Substitutions in a nanobody directed at CB1 cannabinoid receptor-interacting protein 1

The target was CB1 cannabinoid receptor-interacting protein 1.

Target sequence: MGDIPGLVKISVSLKIQPNDGAVYFKVDGQRFGQNRTIKLLTGAKYKIEVSLRPGTVQATTMGIGGVNVPLEETSRDAQVASYTGIYDTEGVPHTKSGERQPIQVNMEFNDIGVFETVWQVKFYNYHKRDHCQWGNSFGSIEYECKPNETRSLMWINKETFH

Starting nanobody sequence: QVQLVESGGGLVQPGGSLRLSCAASGSVDFVIYQGWYRQAPGKQRELVAHISSDGNTKYADSVKGRFTISRDNAKNTVYLQMNSLKPEDTAVYYCNEQGRSGYYTSGNTFEIIGSWGQGTQVTVSS

Here is the predicted structure of the unmutated complex.
């Protein structure tokens, strides 16, 4: 273990399986705080890819909406470490018309604290899968973070959709 | 901008109890999490208790079973109930809040706003 990095960048991408399909968001109006609502299917599997910078940062697991997403390392160098996992939405009920769901997203790391944030999501059932393809596609969500002094929690400075 | 004001600190005997309050004021678009930190003289500021937006809590090992974080959304106030206090709990206690501000539809970046209170002194001595 080296020195604690002063800045940690966490990049998360989602691709719907089996064909690595794009995931979309829509921009909500004032009612939902002008947040971006990520559009997901129930009963689907999403490949999660996580990139951590610098490459000395180590993650073990990820939680999305209460579903455990074990992470497997796919590559690592001095600049970046990469992981994959599967987010399975089997059993997740669809979101009622006119509603949005905040879901917790967390990641655990070796010795630099816990990452925690909230995504606004709308879950669609399968027969409305075409609706999940309307809006803006995105490749990843990037978080700029700083570990706290005792390495128990990472403070988040920015959230950027790419 | 959010302002946080702690209250409820004081001098207490070992084994006693205190309840700290953290009242938030100002504009809060979306709270991600809130927490309590403490700092004793000559030591680093440490996380004591954490409460997420969905109500999940976490505690430092040194306070588990003795301290409870809670939130009253109607009063925009976070509490720390401290029981079975020990001299080692002597510190200045700070509350902290991380919130997301709303952004224009044309922007790709949301700023995360971290706010700290001024602190309240807790002293545990016989």
């Amino acid at each position: 273990m080296g020195d604690i990095p002063g800045l940690v960048k966490i990049s998360v991408s989602l691709k719907i399986q089996p064909n690595d399909g794009a995931v979309y968001f829509k921009v909500d109006g004032q009612r939902f705080g002008q947040n971006r609502t990520i559009k997901l299917l129930t009963g689907a599997k999403y490949k999660i890819e996580v990139s951590l910078r610098p490459g000395t940062v180590q993650a073990t697991t990820m939680g999305i909406g209460g579903v455990n997403v074990p992470l497997e390392e796919t590559s690592r160098d001095a600049q970046v470490a990469s992981y994959t996992g599967i987010y399975d939405t089997e059993g997740v009920p669809h979101t009622k018309s006119g509603e949005r769901q905040p879901i917790q997203v967390n990641m655990e790391f070796n010795d630099i604290g816990v990452f925690e944030t909230v995504w606004q999501v709308k879950f669609y059932n399968y027969h409305k899968r075409d609706h999940c393809q309307w809006g803006n596609s995105f490749g990843s969500i990037e978080y700029e973070c700083k570990p706290n002094e005792t390495r128990s929690l990472m403070w988040i400075n920015k959230e950027t959709f790419h | 901008q959010v302002q946080l004001v702690e209250s409820g600190g004081g001098l207490v005997q070992p084994g006693g109890s205190l309840r700290l309050s953290c009242a938030a004021s100002g504009s809060v678009d979306f709270v991600i999490y809130q927490g309590w930190y403490r700092q004793a003289p000559g030591k680093q500021r440490e996380l004591v208790a954490h409460i997420s937006s969905d109500g999940n809590t976490k505690y430092a090992d040194s306070v588990k079973g003795r301290f409870t974080i809670s939130r009253d959304n109607a009063k925009n106030t976070v509490y720390l109930q401290m029981n079975s206090l020990k001299p080692e709990d002597t510190a200045v206690y700070y509350c902290n809040e991380q919130g997301r501000s709303g952004y224009y539809t044309s922007g790709n970046t949301f700023e995360i706003i971290g706010s700290w209170g001024q602190g309240t002194q807790v002293t545990v001595s016989s």

All structures were predicted, and every binding outcome was computed from them rather than measured.

Judged against the starting design, the first incumbent, p.Asn108Tyr + p.Phe110Tyr conferred greatly diminished predicted binding. In the binder's CDR3, Asn108 had hydrogen-bonded to target Arg36 and Phe110 had packed against it, while their backbones paired with target Phe161 and Glu159. The variant could not be placed reliably, leaving its contacts unknown.

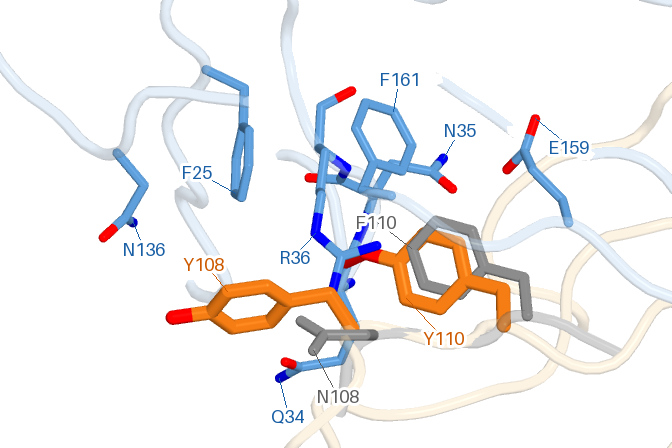
Binder p.Asn108Tyr + p.Phe110Tyr with target Arg36, Glu159 and Phe161; old side chains are gray, new ones orange and target residues blue. Each close-up shows one of several predicted models, with close polar atoms joined by dashes; the text follows the consensus of the predictions, so the two can differ.

With p.Asn108Gln, the binder was predicted to rank far below the incumbent. Glutamine retained the amide but added a methylene, and no dependable binding geometry emerged. The hydrogen bond to target Arg36 may have required asparagine's shorter reach in this background.

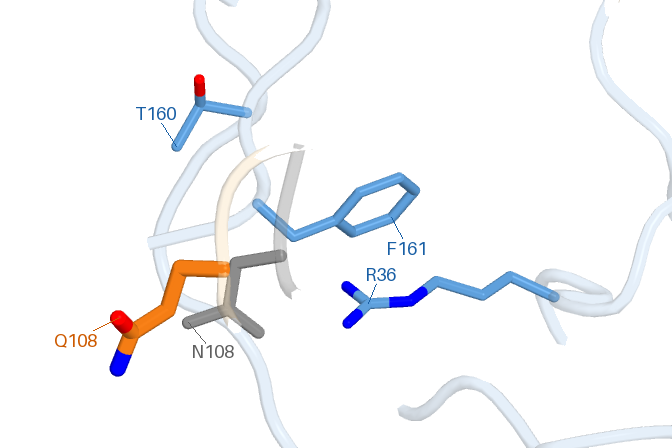
Binder p.Asn108Gln with target Arg36, Thr160 and Phe161.

Variant p.Tyr103Asp + p.Asn108Tyr was computed to be strongly affinity-lowering. Binder Tyr103 in CDR3 had only grazed target Gln34. The complex was again uncertain, and the recurring loss of binder Asn108 was a plausible cause, although the added charge could have contributed.

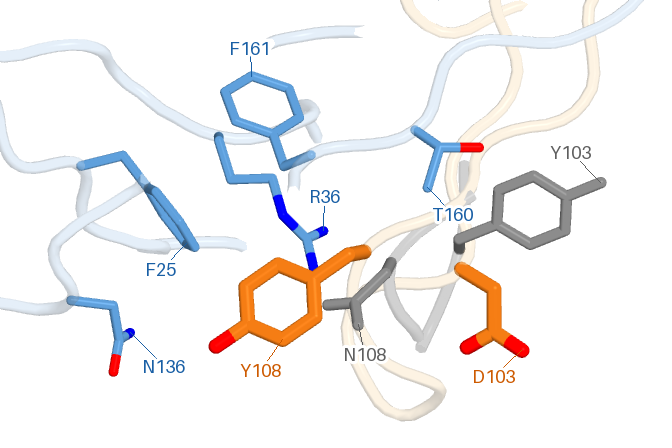
Binder p.Tyr103Asp + p.Asn108Tyr with target Phe25, Arg36 and Phe161.

In this binder, p.Tyr33Met + p.Asp54Glu sharply reduced predicted binding. Tyr33 in CDR1 had rested on target Leu153, and Asp54 in CDR2 on target Gln104. No credible placement resulted, and the effects of losing the ring and lengthening the acid could not be separated.

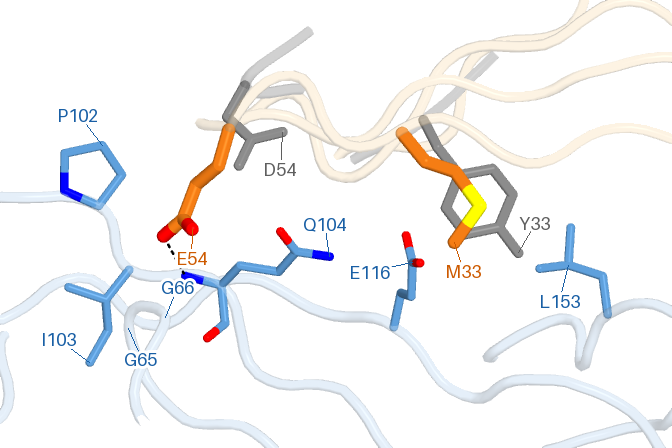
Binder p.Tyr33Met + p.Asp54Glu with target Gln104, Glu116 and Leu153.

The p.His50Val + p.Ser52Tyr mutant was expected to bind less avidly than the incumbent. In CDR2, valine lost histidine's hydrogen bond to target Glu116 and most of its packing on target Leu153. Binder Tyr52 bonded to Glu116, which serine had scarcely reached, but this apparently did not compensate. Binder Ser53 also lost its bond to target Gln104.

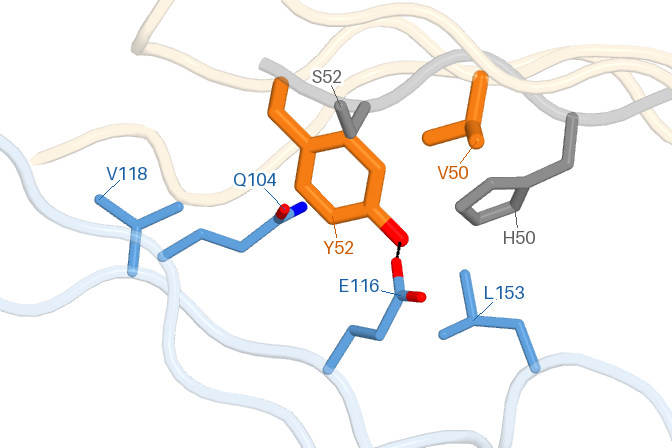
Binder p.His50Val + p.Ser52Tyr with target Gln104, Glu116 and Leu153.

Judged against the incumbent, p.Ile112Gly + p.Gly114Phe conferred improved predicted binding, and both CDR3 substitutions were carried forward. Binder Gly112 gave up isoleucine's packing on target Ile156 and Asn157 but kept the backbone bond to Asn157. Binder Phe114 met target Trp155, where glycine had made no stable contact. The aromatic contact may have outweighed the lost packing, although neither substitution was tested alone.

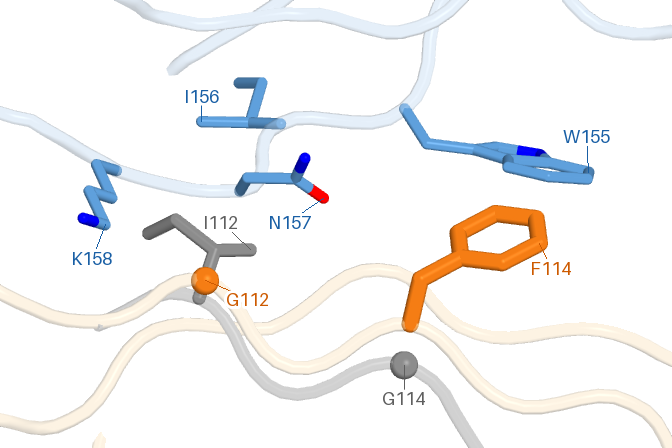
Binder p.Ile112Gly + p.Gly114Phe with target Trp155, Ile156 and Asn157.

With p.Gln98Asn, the binder ranked far below the incumbent in predicted binding. The shorter CDR3 amide still bonded to the backbone of target Ile156 but no longer packed against that residue. Binder Tyr33 and Ser52 also lost contacts with target Glu116, suggesting that the shortening disturbed the wider fit.

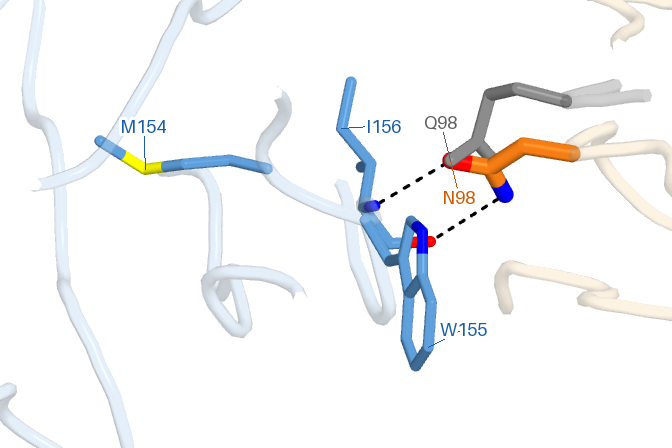
Binder p.Gln98Asn with target Met154, Trp155 and Ile156.

Variant p.Gly112Leu was modelled as roughly affinity-preserving, and glycine was retained. Leucine kept the backbone bond to target Asn157 and added packing along target Ile156, Asn157 and Lys158. That brought no clear benefit, suggesting that backbone pairing mattered more here than side-chain bulk.

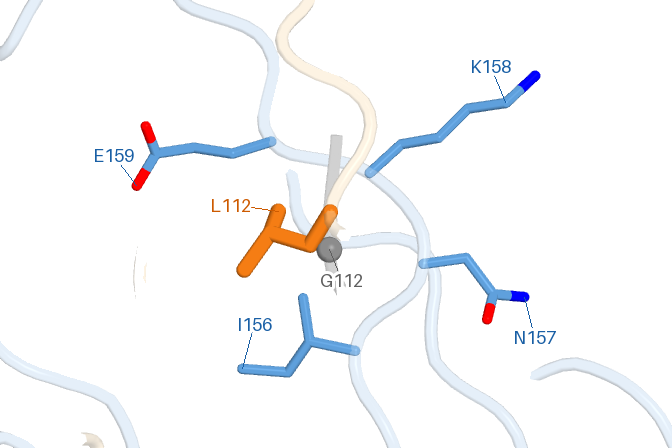
Binder p.Gly112Leu with target Ile156, Asn157 and Lys158.

In this binder, p.Tyr33Trp + p.Gly112Ser greatly reduced computed binding. Binder Tyr33 had packed against target Glu116 and Leu153 and bonded to the backbone of target Met154. Tryptophan, larger and lacking the hydroxyl, kept only Leu153 of these partners while reaching target Trp155. Serine added a bond to the target Ile156 backbone. The lost tyrosine contacts offered a plausible but unproven explanation.

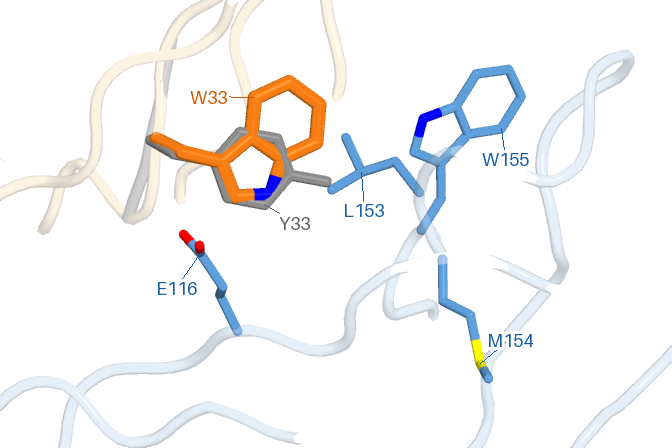
Binder p.Tyr33Trp with target Glu116, Leu153, Met154 and Trp155.

The p.Tyr33Leu + p.Gly112Arg mutant was predicted to bind less avidly than the incumbent. Leucine touched target Glu116 but lost target Leu153 and Met154. Arginine gained a hydrogen bond to target Thr117 and packing on target Ile156 and Asn157. However, binder Ser52, Ser53 and Gln98 lost their hydrogen bonds to the target, which may have outweighed those gains.

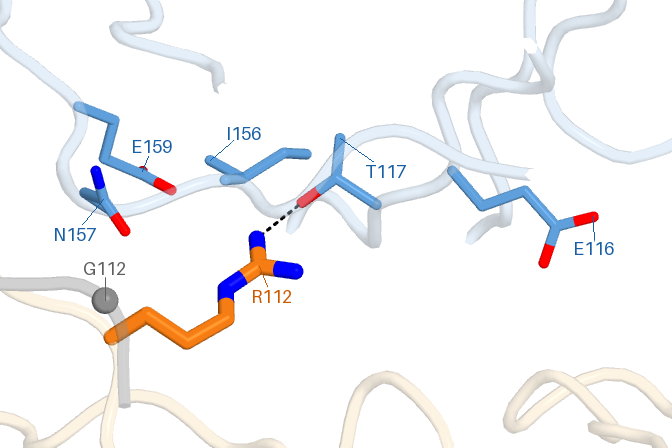
Binder p.Gly112Arg with target Thr117, Ile156 and Asn157.

Judged against the incumbent, p.Arg100Tyr conferred improved modelled binding and was adopted. In CDR3, arginine had formed a salt bridge with target Glu159. Tyrosine still lay against Glu159, while also packing on target Ile156 and hydrogen-bonding to target Thr117. A ring with a polar tip apparently suited this mixed surface better than a flexible, charged chain.

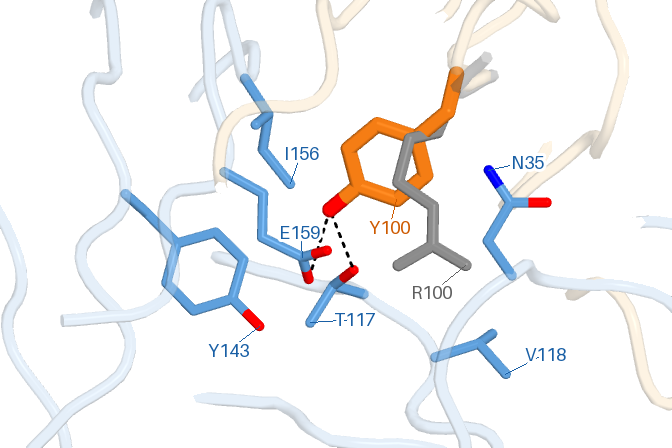
Binder p.Arg100Tyr with target Thr117, Ile156 and Glu159.

With p.Phe30Gln + p.Asn108Tyr, the binder was predicted to rank above the incumbent, and both substitutions were kept. In CDR1, Gln30 gave up packing on target Gly33 and Gln34 but stayed against target Val118 and bonded to its backbone. Binder Tyr108 left target Arg36 to pack on target Phe25 and Val27 and bond to target Asn136, preserving its backbone pairing with target Phe161. Tyr108 had appeared in much poorer variants earlier, so its effect probably depended on the surrounding sequence; neither substitution could be credited alone.

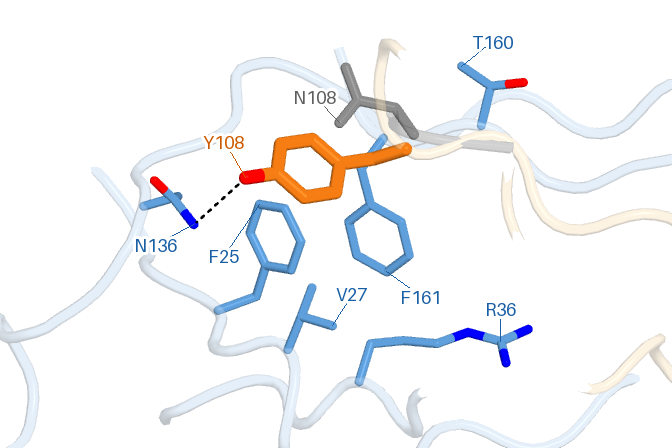
Binder p.Asn108Tyr with target Phe25, Val27, Arg36 and Asn136.

Variant p.Gln98Asn + p.Phe110Tyr was predicted to be strongly affinity-lowering. Asparagine again lost the packing on target Ile156. Tyrosine gained a bond to the target Gln34 backbone but ceased packing on target Phe161. Given its earlier result alone, p.Gln98Asn may have sufficed to cause the decline.

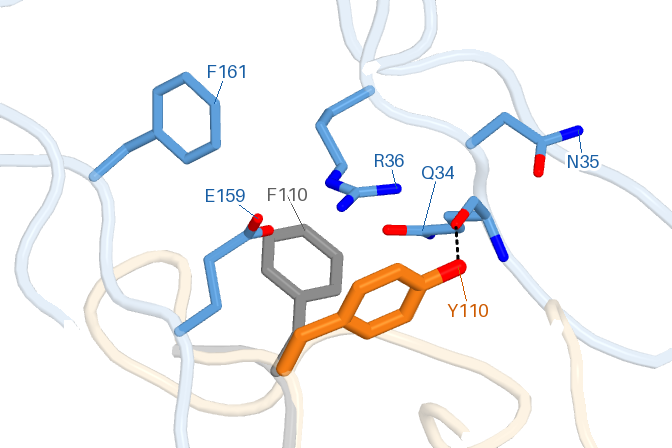
Binder p.Phe110Tyr with target Gln34, Arg36 and Phe161.

In this binder, p.Phe110Tyr + p.Phe114Asp reduced expected binding. Tyrosine again exchanged packing on target Phe161 for a bond to target Gln34. Aspartate remained against target Trp155, but a small carboxylate is generally a poorer partner for an indole than a phenyl ring is. Either substitution could have contributed.

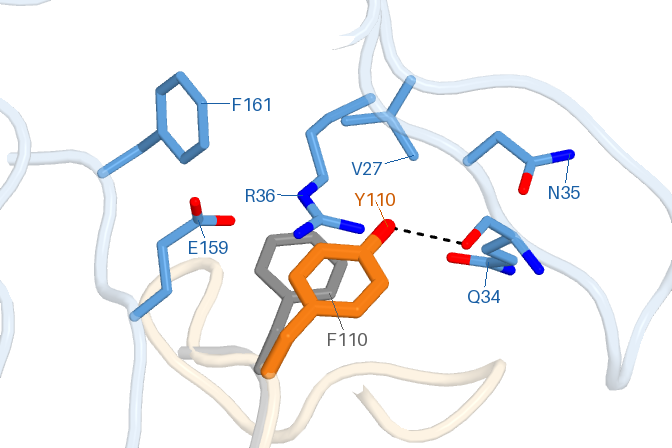
Binder p.Phe110Tyr with target Gln34, Arg36, Glu159 and Phe161.

The p.Ser52Glu + p.Tyr103Trp mutant was expected to bind far less avidly than the incumbent. Binder Ser52 had hydrogen-bonded to target Glu116, whereas glutamate put a like charge beside it. Binder Trp103 reached target Arg31 and Gln34, where tyrosine had lacked a persistent contact. Repulsion was a plausible cause, despite a new salt bridge from binder Lys58 to target Glu116.

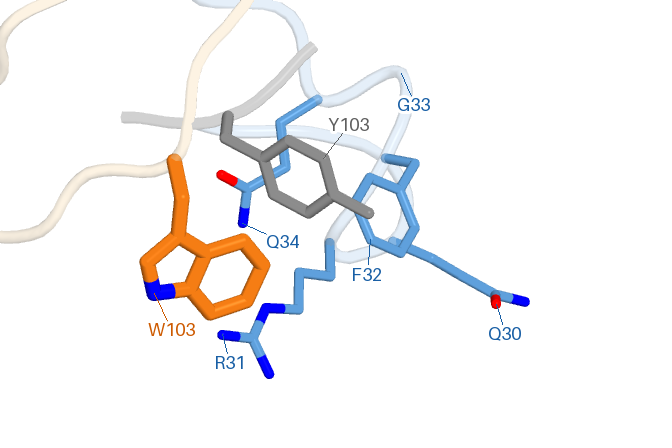
Binder p.Tyr103Trp with target Arg31 and Gln34.

Judged against the incumbent, p.Ser106Gly conferred essentially no change in predicted binding and was not adopted. Neither residue at this CDR3 position held a lasting contact with the target, which probably explained the tolerance.

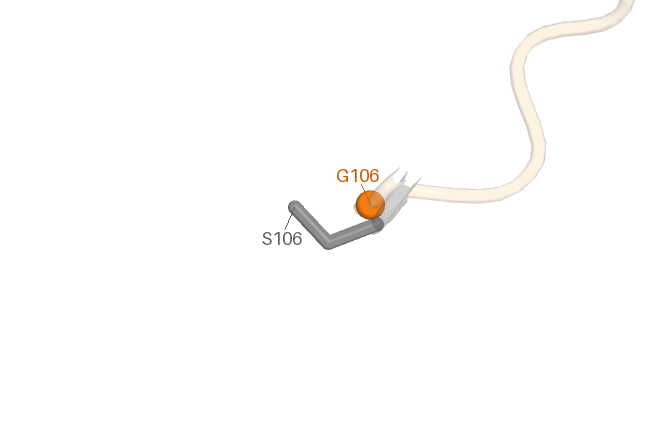
Binder p.Ser106Gly, with no target residue near enough to draw.

With p.Tyr100Asp, the binder was computed to rank far below the incumbent. Tyrosine had packed against target Arg36, Ile156 and Glu159 and bonded to target Thr117. The variant had no reliable placement, but removing the ring and introducing an acid near Glu159 were both plausibly unfavorable.

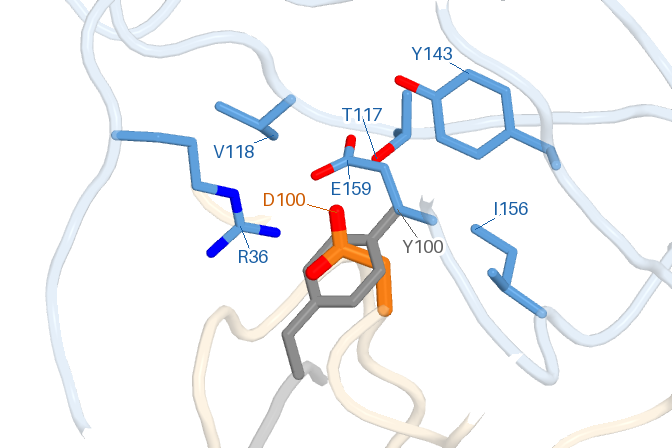
Binder p.Tyr100Asp, overlaid on the incumbent's pose, with target Arg36, Thr117, Ile156 and Glu159.

Variant p.Ile32Pro was modelled as strongly affinity-lowering. Ile32 in CDR1 had lain along target Glu116, Thr117 and Val118. No trustworthy complex was obtained; proline may have removed that packing or distorted the loop by constraining its backbone.

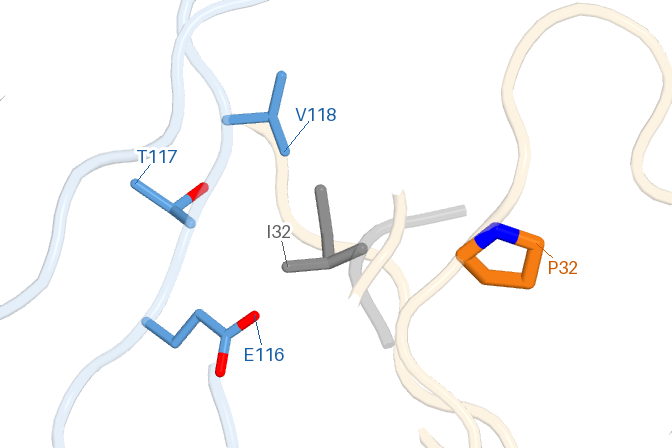
Binder p.Ile32Pro, overlaid on the incumbent's pose, with target Glu116, Thr117 and Val118.

The best design carried p.Phe30Gln + p.Arg100Tyr + p.Asn108Tyr + p.Ile112Gly + p.Gly114Phe. Its predicted binding was far better than that of the starting design, and its interface was modelled with confidence.

Final sequence: QVQLVESGGGLVQPGGSLRLSCAASGSVDQVIYQGWYRQAPGKQRELVAHISSDGNTKYADSVKGRFTISRDNAKNTVYLQMNSLKPEDTAVYYCNEQGYSGYYTSGYTFEGIFSWGQGTQVTVSS

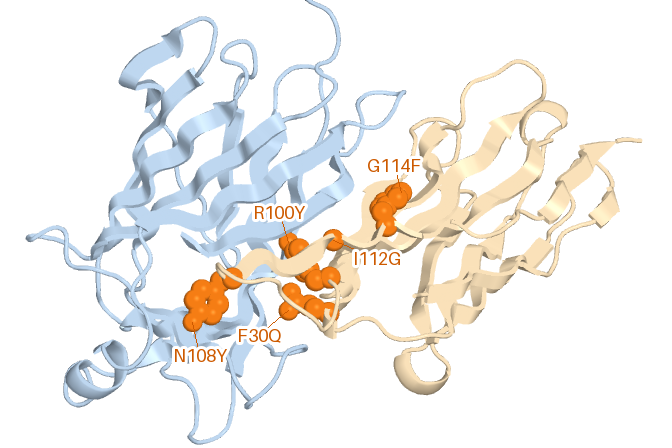
The final complex, with the target pale blue, the binder pale orange and side chains differing from the start as orange spheres.

Overall, the predictions favored a CDR3 whose backbone at positions 108, 110 and 112 paired with target Phe161, Glu159 and Asn157. Around this pairing, they favored binder Tyr100 against target Thr117, Ile156 and Glu159, and the full length of binder Gln98 against target Ile156. Paired substitutions also supported binder Phe114 on target Trp155, and binder Gln30 on target Val118 together with binder Tyr108 on target Phe25 and Val27. The preferred binder retained hydrophobic Ile32, aromatic Tyr33 and Phe110, and the hydrogen-bonding His50 and Ser52 facing target Glu116. Binder position 112 accepted glycine or leucine, and position 106 serine or glycine.

The predictions disfavored shortening binder Gln98, proline at position 32, aspartate at 100 and, in the starting background, glutamine at 108. Less directly, combined substitutions argued against replacing binder Tyr33 or His50, adding a hydroxyl to binder Phe110, or placing acids beside target Glu116 or Trp155.